The starting design is a 94-residue minibinder that lays two strands and a helix against its target, signal peptidase I from Anaeroplasma (possibly one domain of it).

Target: MNRMEDIYPFILEAFSKDLTFTFPIHGTSMLPMLKTGDLVTIKKVESLQKGDIVLFRRFDESFVLHRIIRVNNDSYDIVGDHQGIVEKNVLFGQMIGVVISYNKNGKEHHMKNLRYKIYKALVRITLLRKIFGRIFKWGIRNIPLYYLLSQL

Starting design: MFEIEIFLLEPLPENEGIPPEERTVEDYKQEHKPAVILAEDAEDARELVDRFAKHGAERLAKKGLAVKIKVKNSDDGSEKEIFVNKIPVELPPV

Folding the sequences together gives this model.
């Protein structure tokens, strides 16, 4: 599945029956947790909290899978785990689904596991997100911090 | 339980010149990971497959893409496969 716009109608049909939807992801904005080819399972959004990973649609109609770092009264601030740029004031109406689990190399991970909870807390720190982006962009490998975080 | 797999199929570069209605499933790349929906009820699975086929045919025909839908029944191990590359005249039930 290469483009989110082509799968979007299928997501809506699954959600109309209160079913979950699983699809492969693309891009590097969620490194080190998620990489291209990993599978994510989403459900219809009913409520959202800090640390949730959401699929949402921007006003330019692009689809984005990123993490909530702040819940405001009527909006959300969202960032990719790999990116340092916060997208502010994303509306609830832009939300399509919330990630409940993911699959890496055949191994299923649920959002409630302890290692994930620790990783999720660390990613909320804007400085750590910028460090992750700089390390990846510069092609630096074998840095102990990057290896430690990739073990989560 | 029914596992519904949706494959968005891109034609192989050498086959892009073949009109979409004349292509067969072998004219497309077969290596994409599918999107997956799990349905517990056979009626829900049948309705989803029908709607997926209609959306695939109506939306994807303009782009030269096709959709393959596989339905796996985990209770008896049976599988059915539907290939859609144009607006279908009639789709079989699951």
């Amino acid at each position: 599945m290469n483009r989110m716009e082509d799968i979007y109608p299928f997501i809506l049909e699954a959600f109309s029956k209160d079913l979950t939807f699983t699809f492969p992801i693309h891009g590097t904005s969620m490194l080190p947790m998620l990489k291209t080819g990993d599978l994510v399972t989403i459900k219809k959004v009913e409520s959202l909290q800090k640390g949730d990973i959401v699929l949402f649609r921007r006003f330019d109609e692009s689809f984005v899978l990123h993490r909530i770092i702040r819940v405001n009264n009527d909006s959300y601030d969202i960032v990719g785990d790999h990116q340092g740029i916060v997208e502010k004031n994303v509306l609830f109406g832009q939300m399509i689904g919330v990630v409940i689990s993911y699959n890496k190399n055949g191994k299923e991970h649920h959002m409630k596991n302890l290692r994930y909870k620790i990783y999720k807390a660390l990613v909320r720190i804007t400085l750590l997100r910028k460090i992750f982006g700089r390390i990846f962009k510069w092609g630096i490998r074998n840095i102990p911090l990057y290896y430690l975080l990739s073990q989560l | 339980m029914f596992e519904i797999e949706i494959f968005l199929l891109e034609p192989l570069p050498e086959n892009e010149g073949i009109p979409p209605e004349e292509r067969t499933v072998e004219d497309y790349k077969q290596e994409h990971k599918p999107a997956v929906i799990l349905a517990e009820d056979a009626e829900d699975a049948r309705e989803l497959v029908d709607r997926f086929a209609k959306h695939g045919a109506e939306r994807l025909a303009k782009k030269g893409l096709a959709v393959k839908i596989k339905v796996k029944n985990s209770d008896d191990g049976s599988e059915k496969e539907i290939f859609v590359n144009k607006i279908p005249v009639e789709l079989p039930p699951v």

The binder's first strand meets the target's helix around Phe10, and its second pairs with the target's strand at Thr22. The binder's helix runs past target residues from Asp6 to Lys17. Every structure and binding effect here is a model's prediction, presumably sensible but never measured. Each design is built on, and compared with, the best so far, called the reference.

## Positions 36 and 50

What follows from Val36→Ile and Asp50→Lys in the binder? Val36 makes a backbone hydrogen bond with the target's Thr22, while Asp50 has no lasting contact.

Predicted affinity increases, and this design becomes the reference. Ile36 keeps the backbone bond and Lys50 stays off the target, so the contacts do not explain the gain.

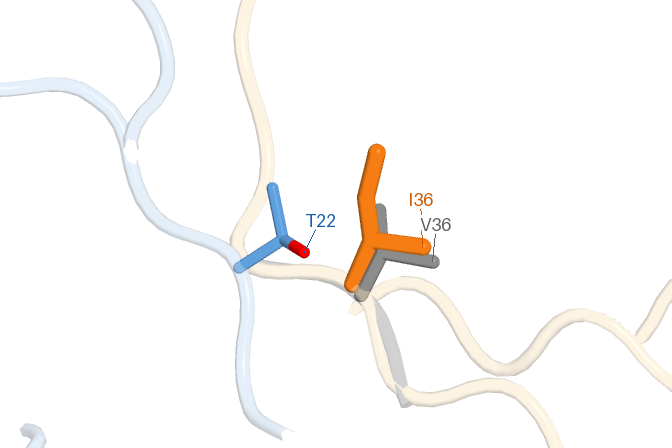
Val36→Ile beside the target's Thr22, with the old side chain gray, the new one orange and target residues blue. Each close-up shows one of several predicted models, with close polar atoms joined by dashes; the discussion ignores those that don't recur across predictions.

## Position 52

The binder's helical Phe52 rests against the target's Phe10 and Glu13. How does Phe52→Leu fare?

The replacement is predicted to stabilize the complex and is carried forward. Leu52 touches the same residues, although the binder's Leu48 loses the target's Lys17. A smaller, flexible hydrophobic group may fit here more easily than a ring.

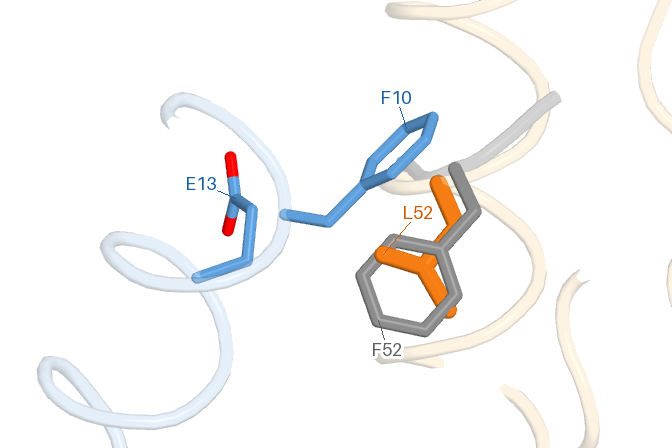
Phe52→Leu with the target's Phe10 and Glu13.

## Positions 52 and 55

What about Leu52→Tyr with His55→Lys? Leu52 touches the target's Phe10 and Glu13. His55 touches both, plus Pro9, and hydrogen-bonds to Glu13.

This design is expected to be a much weaker binder, and the reference stands. No reliable bound arrangement emerges. Tyrosine may crowd the site, or lysine's charge may sit poorly beside Phe10.

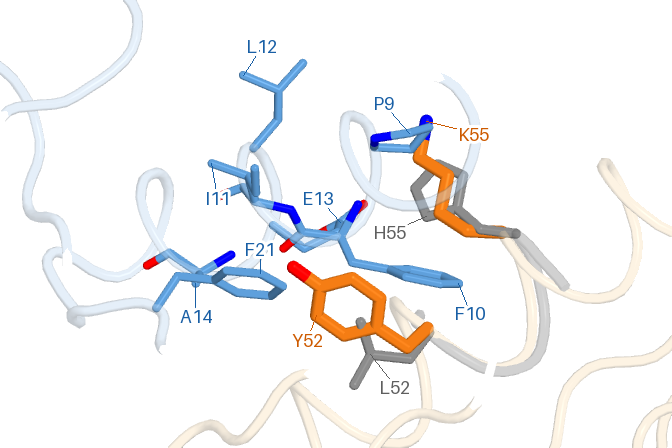
Leu52→Tyr and His55→Lys overlaid on the reference pose, near the target's Pro9, Phe10 and Glu13.

## Positions 35 and 63

Ala35, on the binder's second strand, lies against the target's Phe21, and helical Lys63 forms a salt bridge with the target's Asp6. What do Ala35→Arg and Lys63→Gln do?

The predicted effect is strongly negative, with no dependable placement on the target. Arginine may be too large for alanine's space, and neutral glutamine cannot form a salt bridge. Either could be responsible.

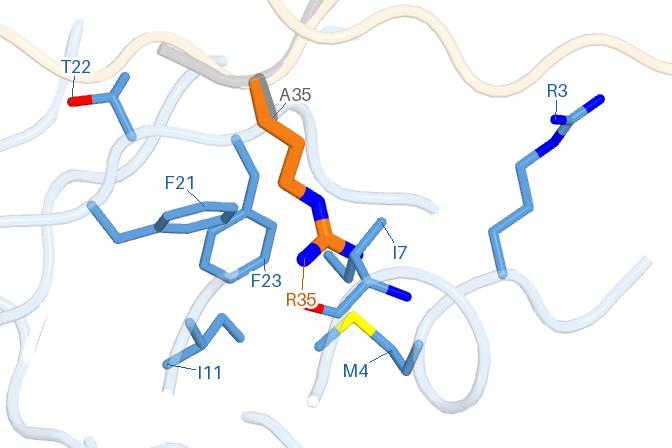
Ala35→Arg overlaid on the reference pose, near the target's Ile7, Ile11 and Phe21.

## Position 48

Leu48, on the binder's helix, leans on the target's Glu13. Does Leu48→Val matter?

It is computed to be highly unfavorable. Val48 touches Lys17 instead. The binder's Leu60 leaves the target's Asp6 and Phe10, while Arg59 gains a salt bridge to Asp6. Valine is shorter and less suited to helices, so it may shift how the whole helix sits.

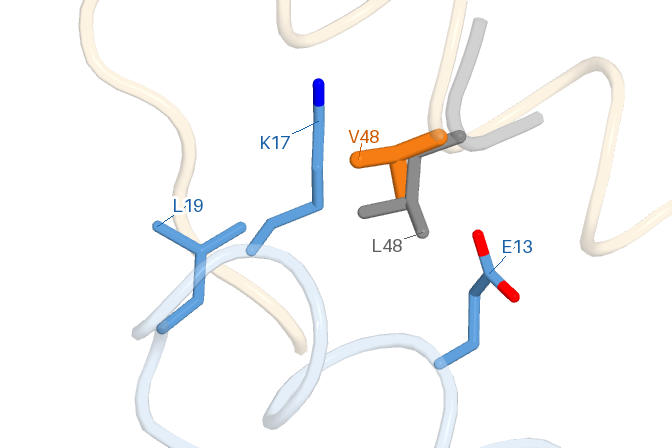
Leu48→Val with the target's Glu13, Lys17 and Leu19.

## Positions 35 and 52

How does Ala35→Asn combine with Leu52→Tyr? Ala35 contacts the target's Phe21, and Leu52 its Phe10 and Glu13.

Predicted affinity decreases sharply, and the binding mode is uncertain. Both replacements bring larger, more polar groups against aromatic rings, which may be the trouble. Neither is tried alone, so the blame cannot be divided.

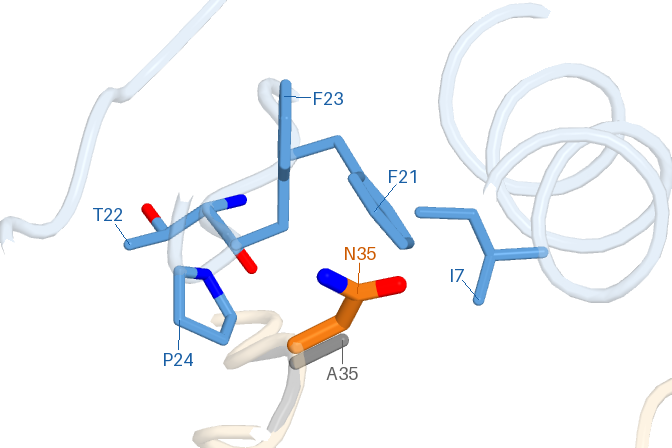
Ala35→Asn overlaid on the reference pose, near the target's Ile7, Phe21 and Thr22.

## Position 48 again

What if the leucine touching the target's Glu13 becomes an acid, through Leu48→Asp?

This is predicted to destabilize the complex greatly, and no trustworthy pose results. Aspartate probably gives up hydrophobic packing while placing a negative charge beside Glu13. Like valine, it is also short and less at home in a helix.

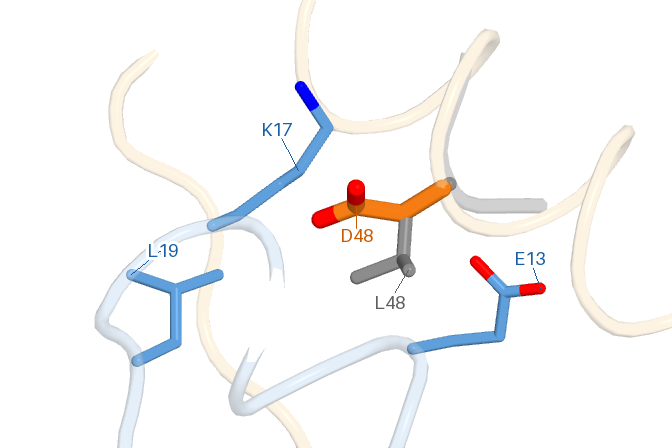
Leu48→Asp overlaid on the reference pose, with the target's Glu13, Lys17 and Leu19.

## Positions 31 and 37

The binder's Glu31 lies in a loop without a steady partner, while Ile37, on the second strand, nestles against the target's Ala14, Leu19 and Phe21. What comes of Glu31→Pro and Ile37→Phe?

A far weaker binder is expected, and its position on the target is unresolved. The ring may overfill that hydrophobic patch, though proline could also distort the loop.

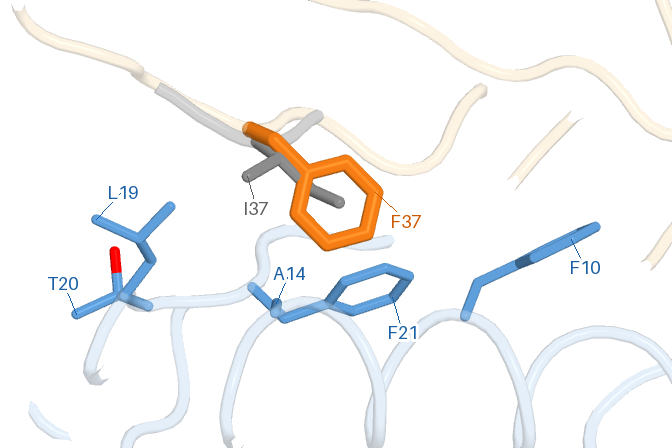
Ile37→Phe overlaid on the reference pose, near the target's Ala14, Leu19 and Phe21.

## Positions 10 and 36

What happens with Glu10→Lys and Ile36→Thr? The binder's loop residue Glu10 touches the target's Met1 and forms a salt bridge with Arg3. Ile36 bonds to Thr22 through its backbone.

Predicted affinity is essentially unchanged, so the reference stays. Lys10 lets go of the target, Thr36 keeps the backbone bond, and the binder's His32 gains contact with Arg3. The salt bridge seems dispensable, and strand pairing apparently tolerates another β-branched residue.

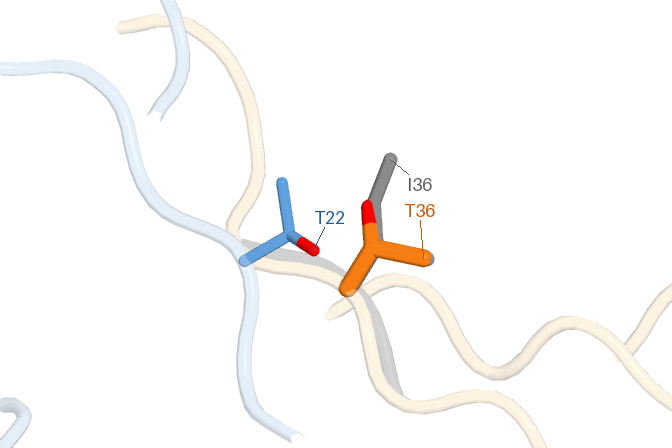
Ile36→Thr beside the target's Thr22.

## Positions 44 and 55

On the binder's helix, Asp44 forms a salt bridge with the target's Lys17. His55 covers Pro9, Phe10 and Glu13, hydrogen-bonding to the last. Where do Asp44→Glu and His55→Val lead?

The pair is computed to be favorable and enters the reference. Glu44 trades the salt bridge for contact with Leu19, and Val55 keeps histidine's neighbors without the hydrogen bond. The binder's Glu10 also loses its bridge to Arg3. Better nonpolar packing may outweigh these polar losses, though neither replacement can be credited alone.

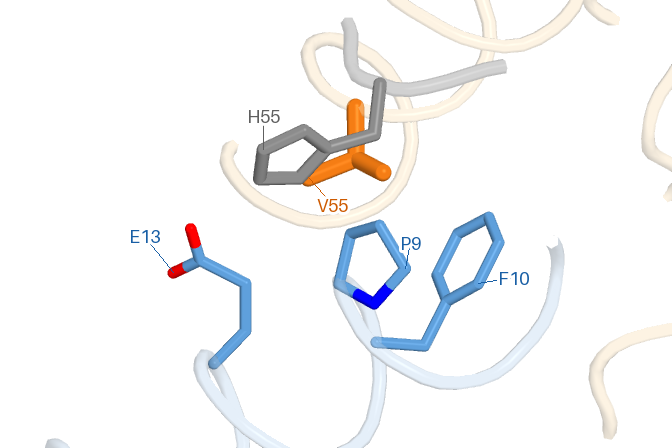
His55→Val with the target's Pro9, Phe10 and Glu13.

## Positions 10 and 34

What do Glu10→Tyr and Pro34→Trp bring to the binder's loops? Glu10 now has no stable contact, and Pro34 only grazes the target's Pro24.

The predicted effect is negative. Tyr10 reaches the target's Met1 and Arg3 and hydrogen-bonds to Asp6, but Trp34 merely brushes Thr22, Phe23 and Pro24. The binder's Lys33 loses Pro24 and its hydrogen bond to Gly37, and Leu8 loses Phe10. Removing proline may unsettle the loop that holds Lys33.

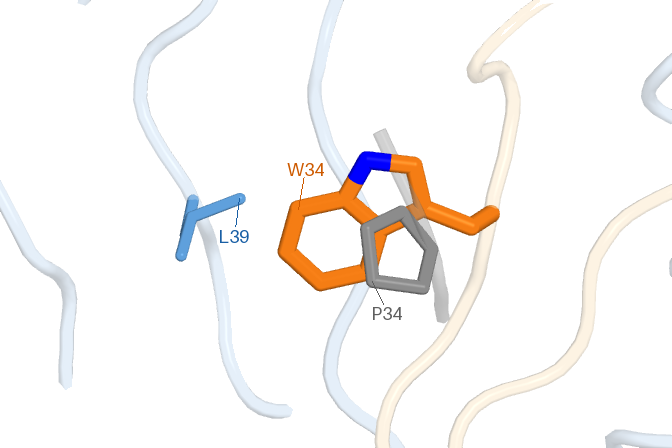
Pro34→Trp with the target's Leu39.

## Positions 48 and 60

Leu48 touches the target's Glu13, and Leu60, farther along the binder's helix, touches Asp6 and Phe10. How do Leu48→Phe and Leu60→Met compare?

They are predicted to destabilize the complex. Phe48 spreads across Glu13, Ala14, Lys17 and Leu19, yet Met60 disengages and the binder's Glu44 loses Leu19. The ring may nudge the helix out of place, so more contacts need not mean a better fit.

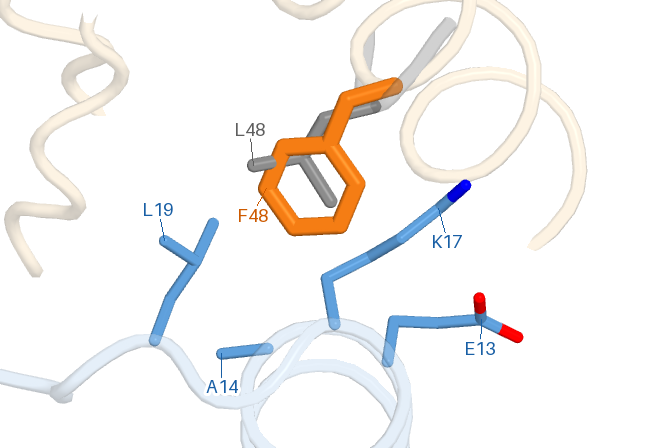
Leu48→Phe with the target's Glu13, Ala14, Lys17 and Leu19.

## Position 10

The binder's Glu10 has no persistent partner in the reference. What does Glu10→His do by itself?

The predicted effect is neutral, and the replacement is not kept. His10 skims the target's Met1 and Asn2, and the binder's Leu8 picks up Asn2. Contacts at this end of the target appear to add little.

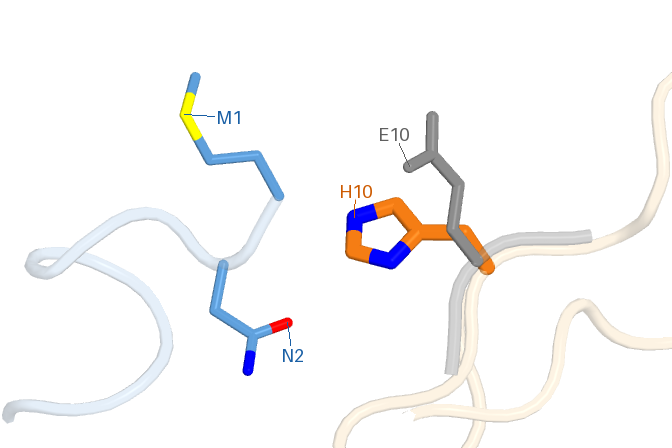
Glu10→His with the target's Met1 and Asn2.

## Positions 8 and 65

What of Leu8→Ile and Leu65→Phe? Leu8, on the binder's first strand, meets the target's Asp6, Ile7 and Phe10. Leu65, in a loop, hardly reaches Asp6.

Predicted affinity holds about level, leaving the reference in place. Ile8 keeps the same partners and Phe65 remains marginal. Position 8 seems to accept either isomer.

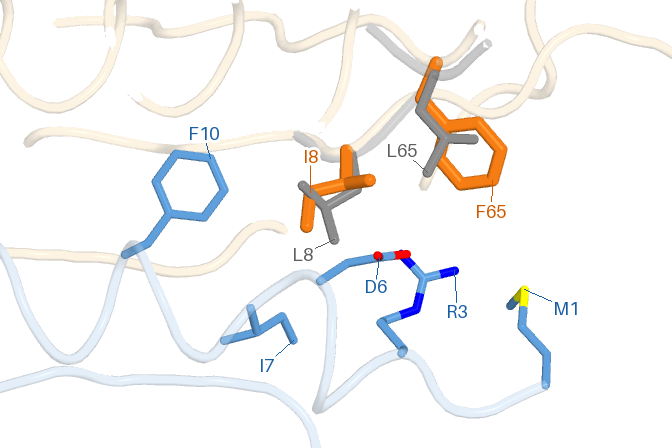
Leu8→Ile and Leu65→Phe near the target's Asp6, Ile7 and Phe10.

## Positions 51 and 60

The binder's helical Arg51 forms a salt bridge with the target's Glu13, hydrogen-bonds to Ser16 and lies against the like-charged Lys17. Leu60 contacts Asp6 and Phe10. What results from Arg51→Gln with Leu60→Phe?

The design is expected to bind about as well as the reference and is not adopted. Gln51 keeps only packing against Glu13, Phe60 loses the target, and the binder's Arg59 gains a salt bridge to Asp6. That bridge and relief of the repulsion from Lys17 may offset the losses.

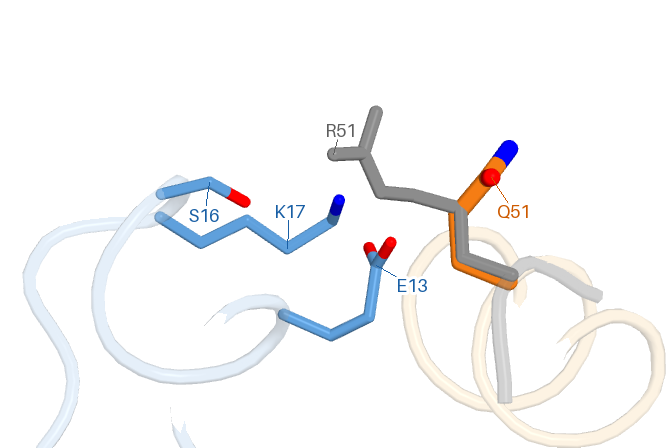
Arg51→Gln with the target's Glu13, Ser16 and Lys17.

## What this target wants

The best design overall carries Val36→Ile, Asp44→Glu, Asp50→Lys, Phe52→Leu and His55→Val. It is predicted to bind much more strongly than the start, with a confidently modelled interface.

Final design: MFEIEIFLLEPLPENEGIPPEERTVEDYKQEHKPAIILAEDAEEARELVKRLAKVGAERLAKKGLAVKIKVKNSDDGSEKEIFVNKIPVELPPV

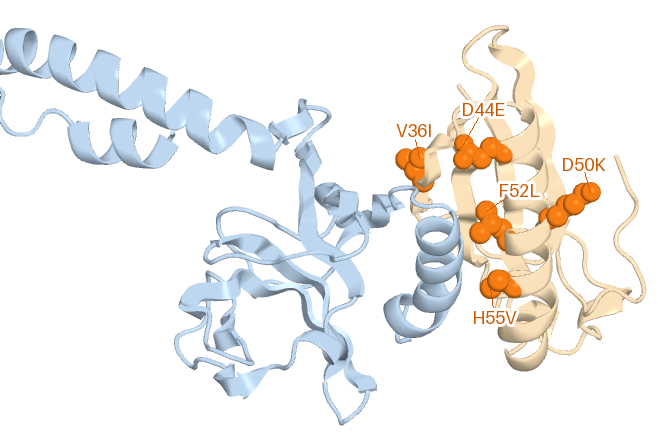
The final complex, with the target pale blue, the binder pale orange and side chains that differ from the start as orange spheres.

The predictions favor modest hydrophobic side chains around the target's Phe10 and Glu13: leucine at binder positions 48 and 52, valine at 55 (tested together with Glu44), and leucine or isoleucine at 8. They also favor keeping Ala35 and Ile37 against the target's Phe21, with the backbone at 36 paired to Thr22. Lys33 and Lys63 supply polar contacts at the edges, while position 10 appears tolerant.

The clearest thing to avoid is valine or aspartate at 48. Larger residues at 35, 37 or 48, tyrosine at 52, tryptophan at 34 and glutamine at 63 are also suspect, though each appears only alongside another replacement. Overall, the predictions favor a close fit over added bulk.